Biochemist: The target is ribosome hibernation promoting factor from Verrucomicrobiaceae, possibly just one domain: MQLHLSPRNLKLTAAIHQYAAEKVLHLEDLAEEIMAAHVVLINDEAARAQKKFTVKAHLAVPGPDIHAQESGEDLYAALDKVTAKLARQLRKRHTALIDKKRQKKQRLKEAAKKRGA

The starting design is a 73-residue minibinder: SPRESEARYVARKMRSFLREYFDPEAADRLADAFLRNPDSSEEEALRILRRVADDESAVQDAFSFFKAYKRRQ

A model of the two together, with the target as the first chain:
């Protein structure tokens, strides 16, 4: 998976890069496939301290793409929040796929019963 | 064909994704280059993508979509 980090009004240090890459790479364990990932890191000097940093993430995956955004006073905390949101969306999508397969099997089973009746 | 349909799907996702972050004309050229050459080797695909766009970040993102397509083949 290719991950792009795009800083806005902040220096992208090796420590930030390694932390973000590690968090995003763990998301691959939750997805069948991530085709590409883009993460924007924003230092918003005009914002209140509690929203100084904003992280916007975009994952290209099978089906609709996944977006998440979080703000915080600490960049690493905002990264944690965004990756938690991405993980939740990835899990929800996986659960929905399993439920859809189960429902399709149930409809086929019930259709067979109605034909018999 | 299922292979052609999958390549068109990946190209559509690539185009939409790249257009958000890069020059739209470069994004279109990269997606079109992929669609015309979906069965290339990884080395050749990267060469082809580099021929149609100068922005290495955009090329590397397009190449990520290409690798994802190849893994599904």
């Amino acid at each position: 998976m290719q991950l792009h980090l795009s800083p806005r009004n902040l220096k992208l240090t090796a420590a930030i890069h390694q932390y973000a890459a590690e968090k995003v790479l763990h998301l691959e364990d939750l997805a069948e496939e991530i085709m590409a990932a883009h993460v924007v890191l924003i230092n918003d000097e005009a914002a209140r301290a509690q929203k100084k940093f904003t992280v916007k993430a975009h994952l290209a995956v099978p089906g609709p793409d996944i977006h998440a955004q979080e703000s915080g006073e600490d960049l690493y905390a905002a990264l944690d929040k965004v990756t938690a949101k991405l993980a939740r969306q990835l899990r929800k999508r996986h659960t929905a796929l399993i439920d859809k397969k189960r429902q399709k099997k149930q409809r086929l089973k019930e259709a067979a019963k109605k034909r018999g009746a | 064909s299922p292979r052609e349909s999958e390549a068109r799907y990946v190209a559509r996702k690539m185009r939409s994704f790249l257009r958000e972050y890069f020059d739209p004309e470069a994004a279109d050229r990269l997606a079109d280059a992929f669609l015309r050459n979906p069965d290339s080797s990884e080395e050749e695909a990267l060469r082809i993508l580099r021929r149609v766009a100068d922005d290495e970040s955009a090329v590397q993102d397009a190449f990520s979509f290409f690798k994802a397509y190849k893994r599904r083949q």

Where does it sit?

Structural biologist: All structures here, and all gains or losses in binding, are computed rather than measured. The site spans target strands bearing Gln2, His4, Met35, Ala36, Ala37, His38, His58 and Ala60, and loops bearing Glu33, Gly63 and Asp65. The binder meets it with helices 1 and 4 and a loop.

Biochemist: Would swapping the starting design for the Ala68Glu variant improve our hit?

Structural biologist: No, a large setback is predicted. Ala68, in helix 4, rests against target Met35, while the variant cannot be placed reliably. A longer, acidic side chain may fit poorly so near target Glu33.

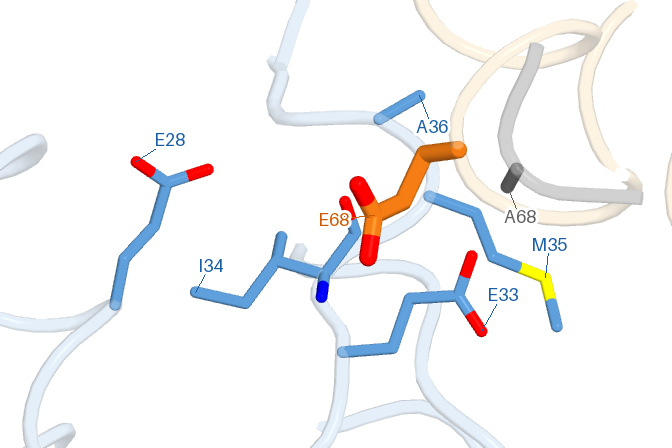
Ala68Glu is overlaid on the earlier pose, with the old side chain gray, the new one orange, and target residues including Glu33 and Met35 blue. In every panel, a dashed line is a polar contact in that particular model; the description keeps to bonds found in a majority of the models.

Biochemist: Should I prioritize Phe65Ile?

Structural biologist: No, predicted binding falls sharply. Phe65, in helix 4, covers target Met35, Ala36 and Ala60, and no convincing complex emerges with isoleucine. This nonpolar patch seems to need the ring's breadth as well as its hydrophobicity.

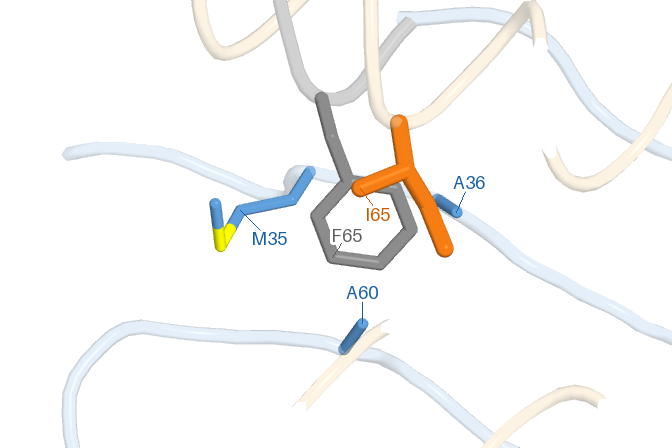
Phe65Ile is shown with target Met35, Ala36 and Ala60.

Biochemist: Do Phe17Met and Gln60Asp together push affinity up or down?

Structural biologist: Far down, in the prediction. In helix 1, Phe17 lies across target Ala36, Ala37, His38, His58 and Ala60. Methionine reaches target Leu59 but leaves Ala37 and His38. In helix 4, Asp60 presses against target Gln2, which glutamine only grazed. Losing the flat ring may be the cost, but the trial doesn't separate the edits.

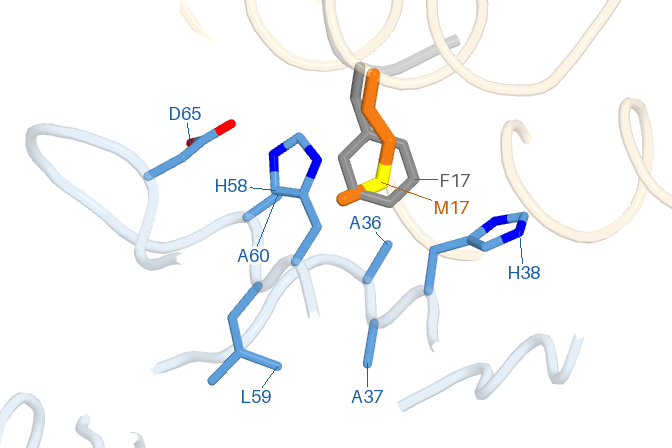
Phe17Met appears among target residues including Ala37, His38, His58 and Leu59.

Biochemist: True or false: Asp61Ile would cost some binding.

Structural biologist: False; it is predicted to gain binding, and becomes the current lead. Asp61, in helix 4, touches and hydrogen-bonds to target His4. Isoleucine keeps the contact without the bond, and binder Gln60 settles against target Gln2. Perhaps that bond didn't repay the cost of stripping water from a carboxylate.

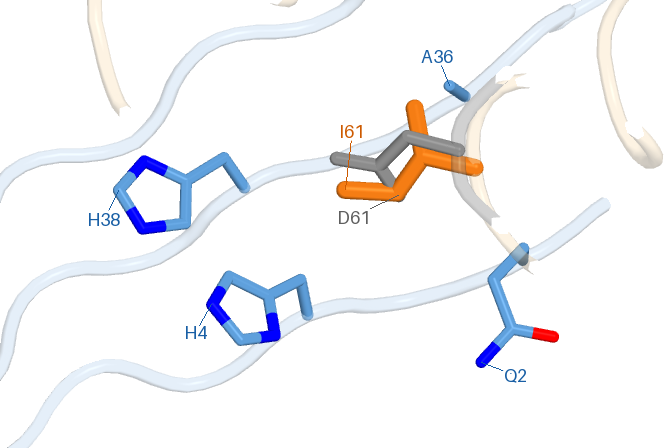
Asp61Ile is shown with target Gln2, His4, Ala36 and His38.

Biochemist: Does Phe22Ala compromise recognition of the target?

Structural biologist: Yes, modelled recognition suffers. Phe22, in the binder's loop, leans on target His4, while alanine makes no lasting contact. Binder Tyr21 picks up His4 but loses its packing and hydrogen bond with target His58, so Phe22 may also help position its neighbour.

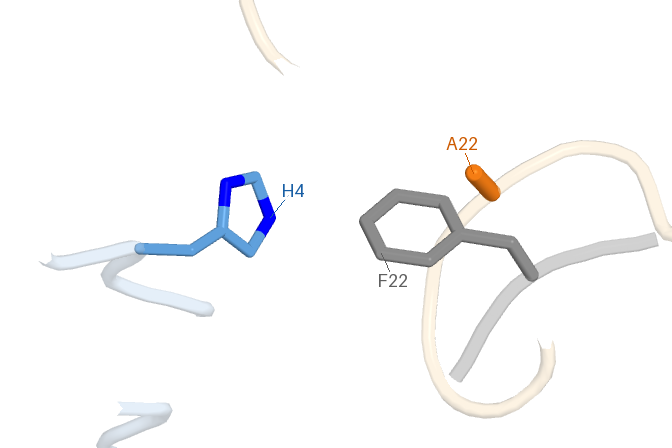
Phe22Ala appears beside target His4.

Biochemist: Can I order Ala68Leu with Arg72Lys without worrying about losing binding?

Structural biologist: No, binding is expected to drop steeply. Leu68 keeps alanine's contact with target Met35 and also reaches Glu33. Lys72, in helix 4, touches that glutamate as arginine did and adds a salt bridge, but binder Ile61 leaves target His4. Crowding at 68 is plausible, though either edit could be responsible.

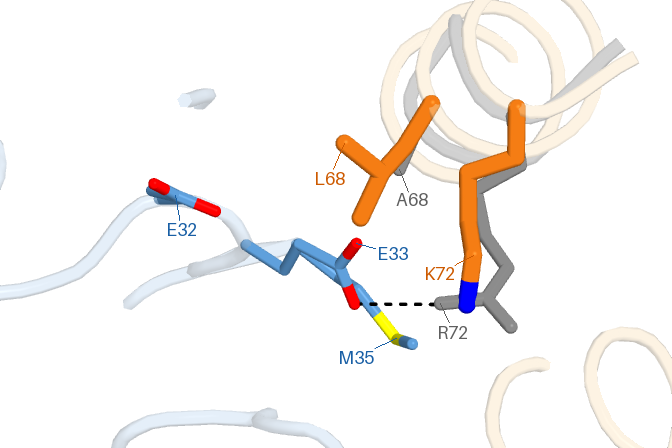
Ala68Leu and Arg72Lys are shown with target Glu32, Glu33 and Met35.

Biochemist: Would a variant with Phe17Asn and Phe65Trp improve on the current lead?

Structural biologist: No, it is a major predicted setback. Both phenylalanines cover target Ala36 and Ala60, and the variant has no dependable binding arrangement. Asparagine may be too small and polar for that surface, tryptophan too bulky, or both.

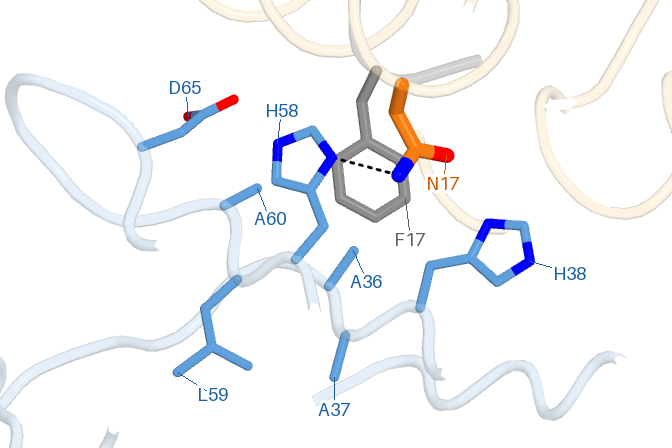
Phe17Asn appears with target residues including Ala36, His38, His58 and Ala60.

Biochemist: Does Tyr21Phe deserve priority?

Structural biologist: No, computed binding falls. Tyr21, in the loop, sits against target His38 and His58 and hydrogen-bonds to the latter. Phenylalanine keeps both contacts and adds target Val40, but lacks the hydroxyl. In this lead, the extra packing apparently doesn't make up for the bond.

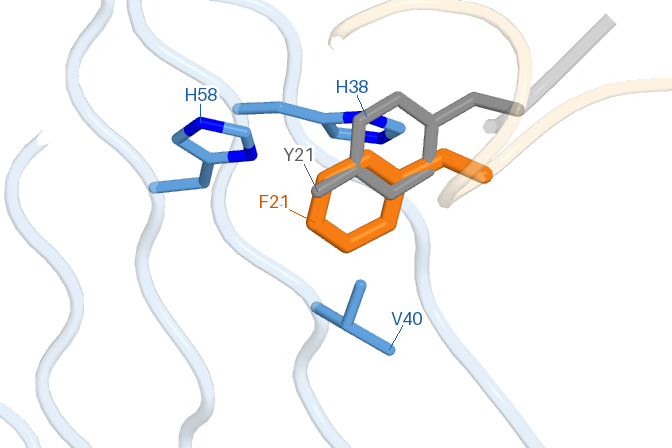
Tyr21Phe is shown with target His38, Val40 and His58.

Biochemist: Which way does Phe17Glu move affinity?

Structural biologist: Down, by a wide predicted margin. The ring spanned the target's alanines and histidines, whereas glutamate yields no trustworthy placement. Burying a charge against those alanines is probably costly.

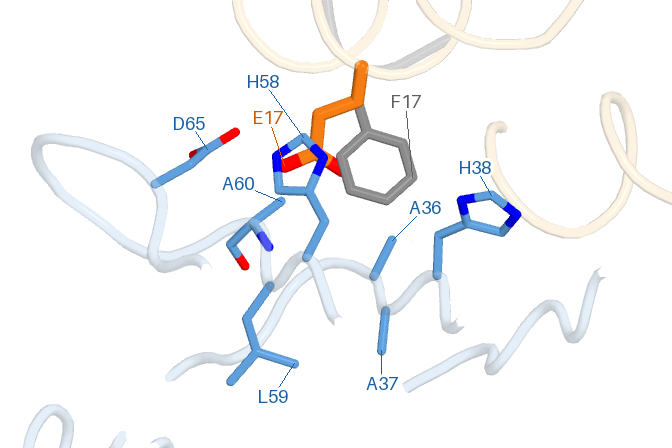
Phe17Glu is overlaid on the earlier pose, near target Ala36, His38, His58 and Ala60.

Biochemist: True or false: Ser64Trp with Arg72Asp would sacrifice binding.

Structural biologist: True, a loss is predicted. Ser64, in helix 4, hydrogen-bonds to the backbone of target Gln2 and Met35. Tryptophan bonds to Gln2 and spreads over target Leu3, His4 and Ala36, but gives up those backbone bonds. Asp72 replaces arginine's packing on target Glu33 with a nearby like charge. Either change could hurt.

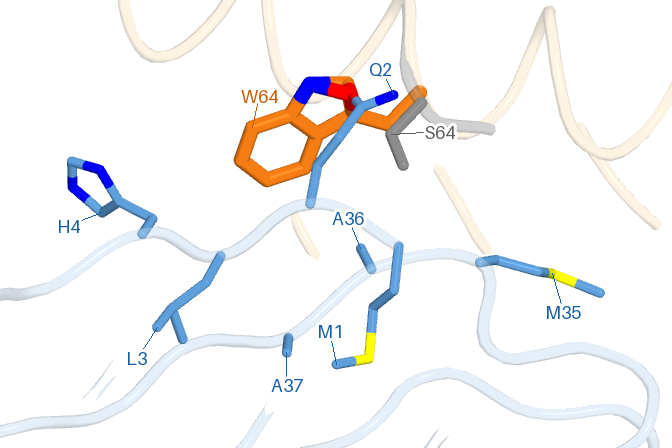
Ser64Trp appears with target residues including Gln2, Leu3, His4 and Met35.

Biochemist: Do Ser16Ala and Ser40Ala compromise recognition?

Structural biologist: No, predicted recognition is about the same. Neither binder position, 16 in helix 1 or 40 in a loop, consistently touches the target before or after, which probably explains it. The current lead keeps its serines.

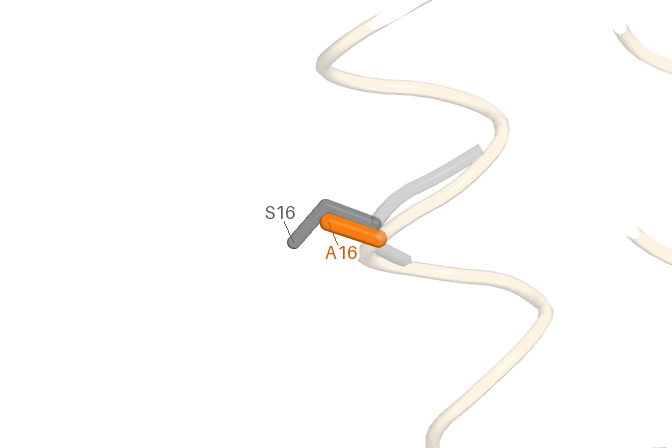
Ser16Ala is shown with no target residue near enough to draw.

Biochemist: Can I order Ala68Ser without fear of weaker binding?

Structural biologist: Yes, binding is expected to improve, and this becomes the current lead, retaining Ile61. Serine keeps alanine's contact with target Met35 and adds a hydrogen bond to target Glu33. It seems small enough to fit while offering the carboxylate a donor. Contacts elsewhere shift too: binder Val10 reaches target Met35, and binder Phe22 leaves target His4.

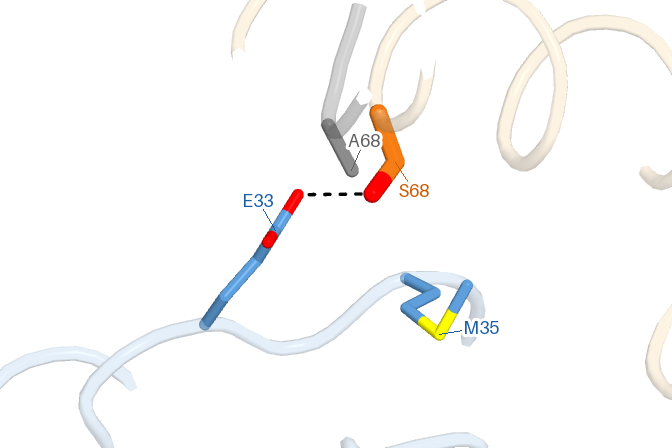
Ala68Ser appears with target Glu33 and Met35.

Biochemist: Would switching to Phe17Leu plus Tyr21Phe improve our hit?

Structural biologist: No, that is a predicted setback. Leu17 retains target His58 but abandons Ala36, His38 and Ala60. Phe21 loses the hydrogen bond to target His58 while reaching Val40 and Lys56. Reduced coverage at 17 may matter, though this trial cannot apportion the loss.

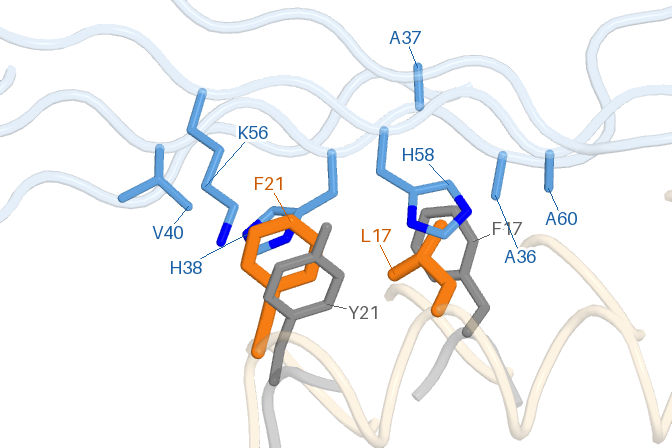
Phe17Leu and Tyr21Phe are shown with target residues including His38, Val40, Lys56 and His58.

Biochemist: Should I prioritize Ser5Arg with Tyr9Glu?

Structural biologist: No, modelled binding falls. Both are in helix 1, where position 5 makes no persistent target contact either way. Tyr9 hydrogen-bonds to the backbone of target Gly63, and glutamate lets go. That could contribute, but packing also rearranges elsewhere, so the cause is unclear.

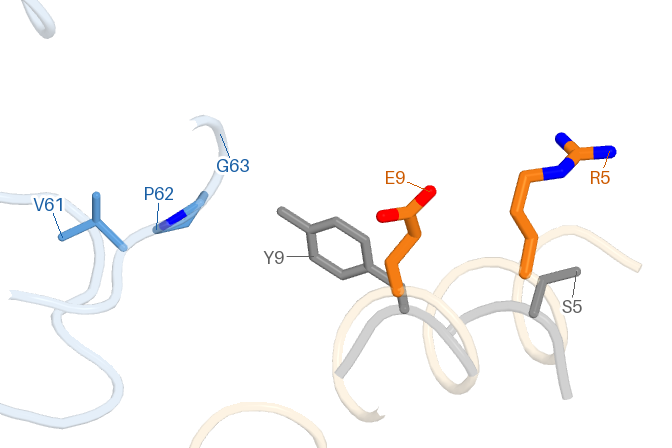
Tyr9Glu and Ser5Arg appear with target Val61, Pro62 and Gly63.

Biochemist: What is your view of Phe65Ala: affinity up or down?

Structural biologist: Down heavily, as computed. Where the ring covered target Met35, Ala36 and Ala60, alanine only brushes Met35, probably leaving a gap over the nonpolar patch.

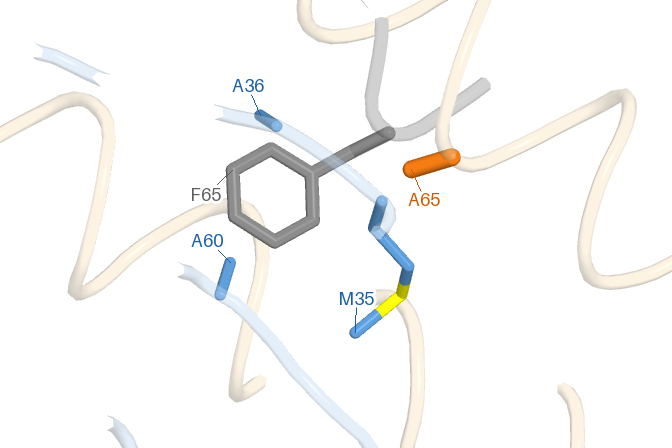
Phe65Ala is shown with target Met35, Ala36 and Ala60.

Biochemist: True or false: Tyr9Glu with Tyr21Phe would cost binding.

Structural biologist: False; the pair gains predicted binding and joins the current lead. Glu9 loses tyrosine's bond to target Gly63. The ring at 21 leaves target His58 for His4 while keeping His38, and binder Glu20 gains a hydrogen bond to target His38. Both edits appeared in earlier setbacks, and neither can take sole credit. The repositioned ring may help, but the contacts don't fully explain the gain.

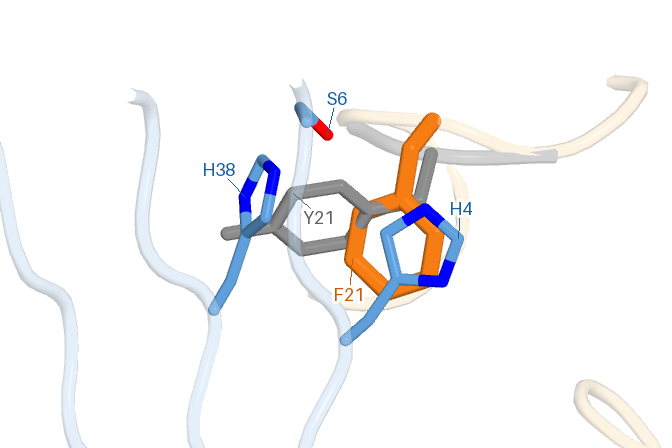
Tyr21Phe appears near target His4, Ser6 and His38, with the old binder overlaid on the new pose.

Biochemist: Which design is best overall?

Structural biologist: The one carrying Tyr9Glu, Tyr21Phe, Asp61Ile and Ala68Ser. Its interface is confidently modelled, and it is predicted to bind far better than the start: SPRESEAREVARKMRSFLREFFDPEAADRLADAFLRNPDSSEEEALRILRRVADDESAVQIAFSFFKSYKRRQ

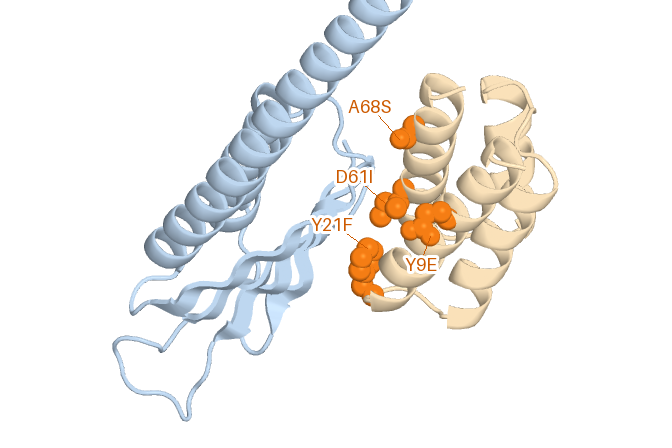
The whole final complex shows the target in pale blue, the binder in pale orange, and side chains differing from the start as orange spheres.

Biochemist: So what does this target want from a binder?

Structural biologist: The predictions favor phenylalanines at binder positions 17 and 65, covering the target's Met35, strand alanines and neighbouring histidines. Every variant replacing either fares worse, even with another hydrophobic residue. They prefer isoleucine to aspartate at binder position 61, and a small hydrogen-bond donor at 68, facing target Glu33. Rings suit the binder's loop at 21 and 22, though the choice of tyrosine or phenylalanine at 21 depends on the accompanying edits.

Around that centre, the best model pairs binder Lys13 with target Asp65 and binder Arg71 with target Glu33. Binder Glu20 hydrogen-bonds to target His38 and His58, and binder Ser64 to the target backbone, although no trial isolates these roles. The predictions argue against shrinking the central rings or putting an acid at 17 or 68. Less certainly, since those edits came in pairs, they also disfavor bulk at 64 or 68 and an acid at 72.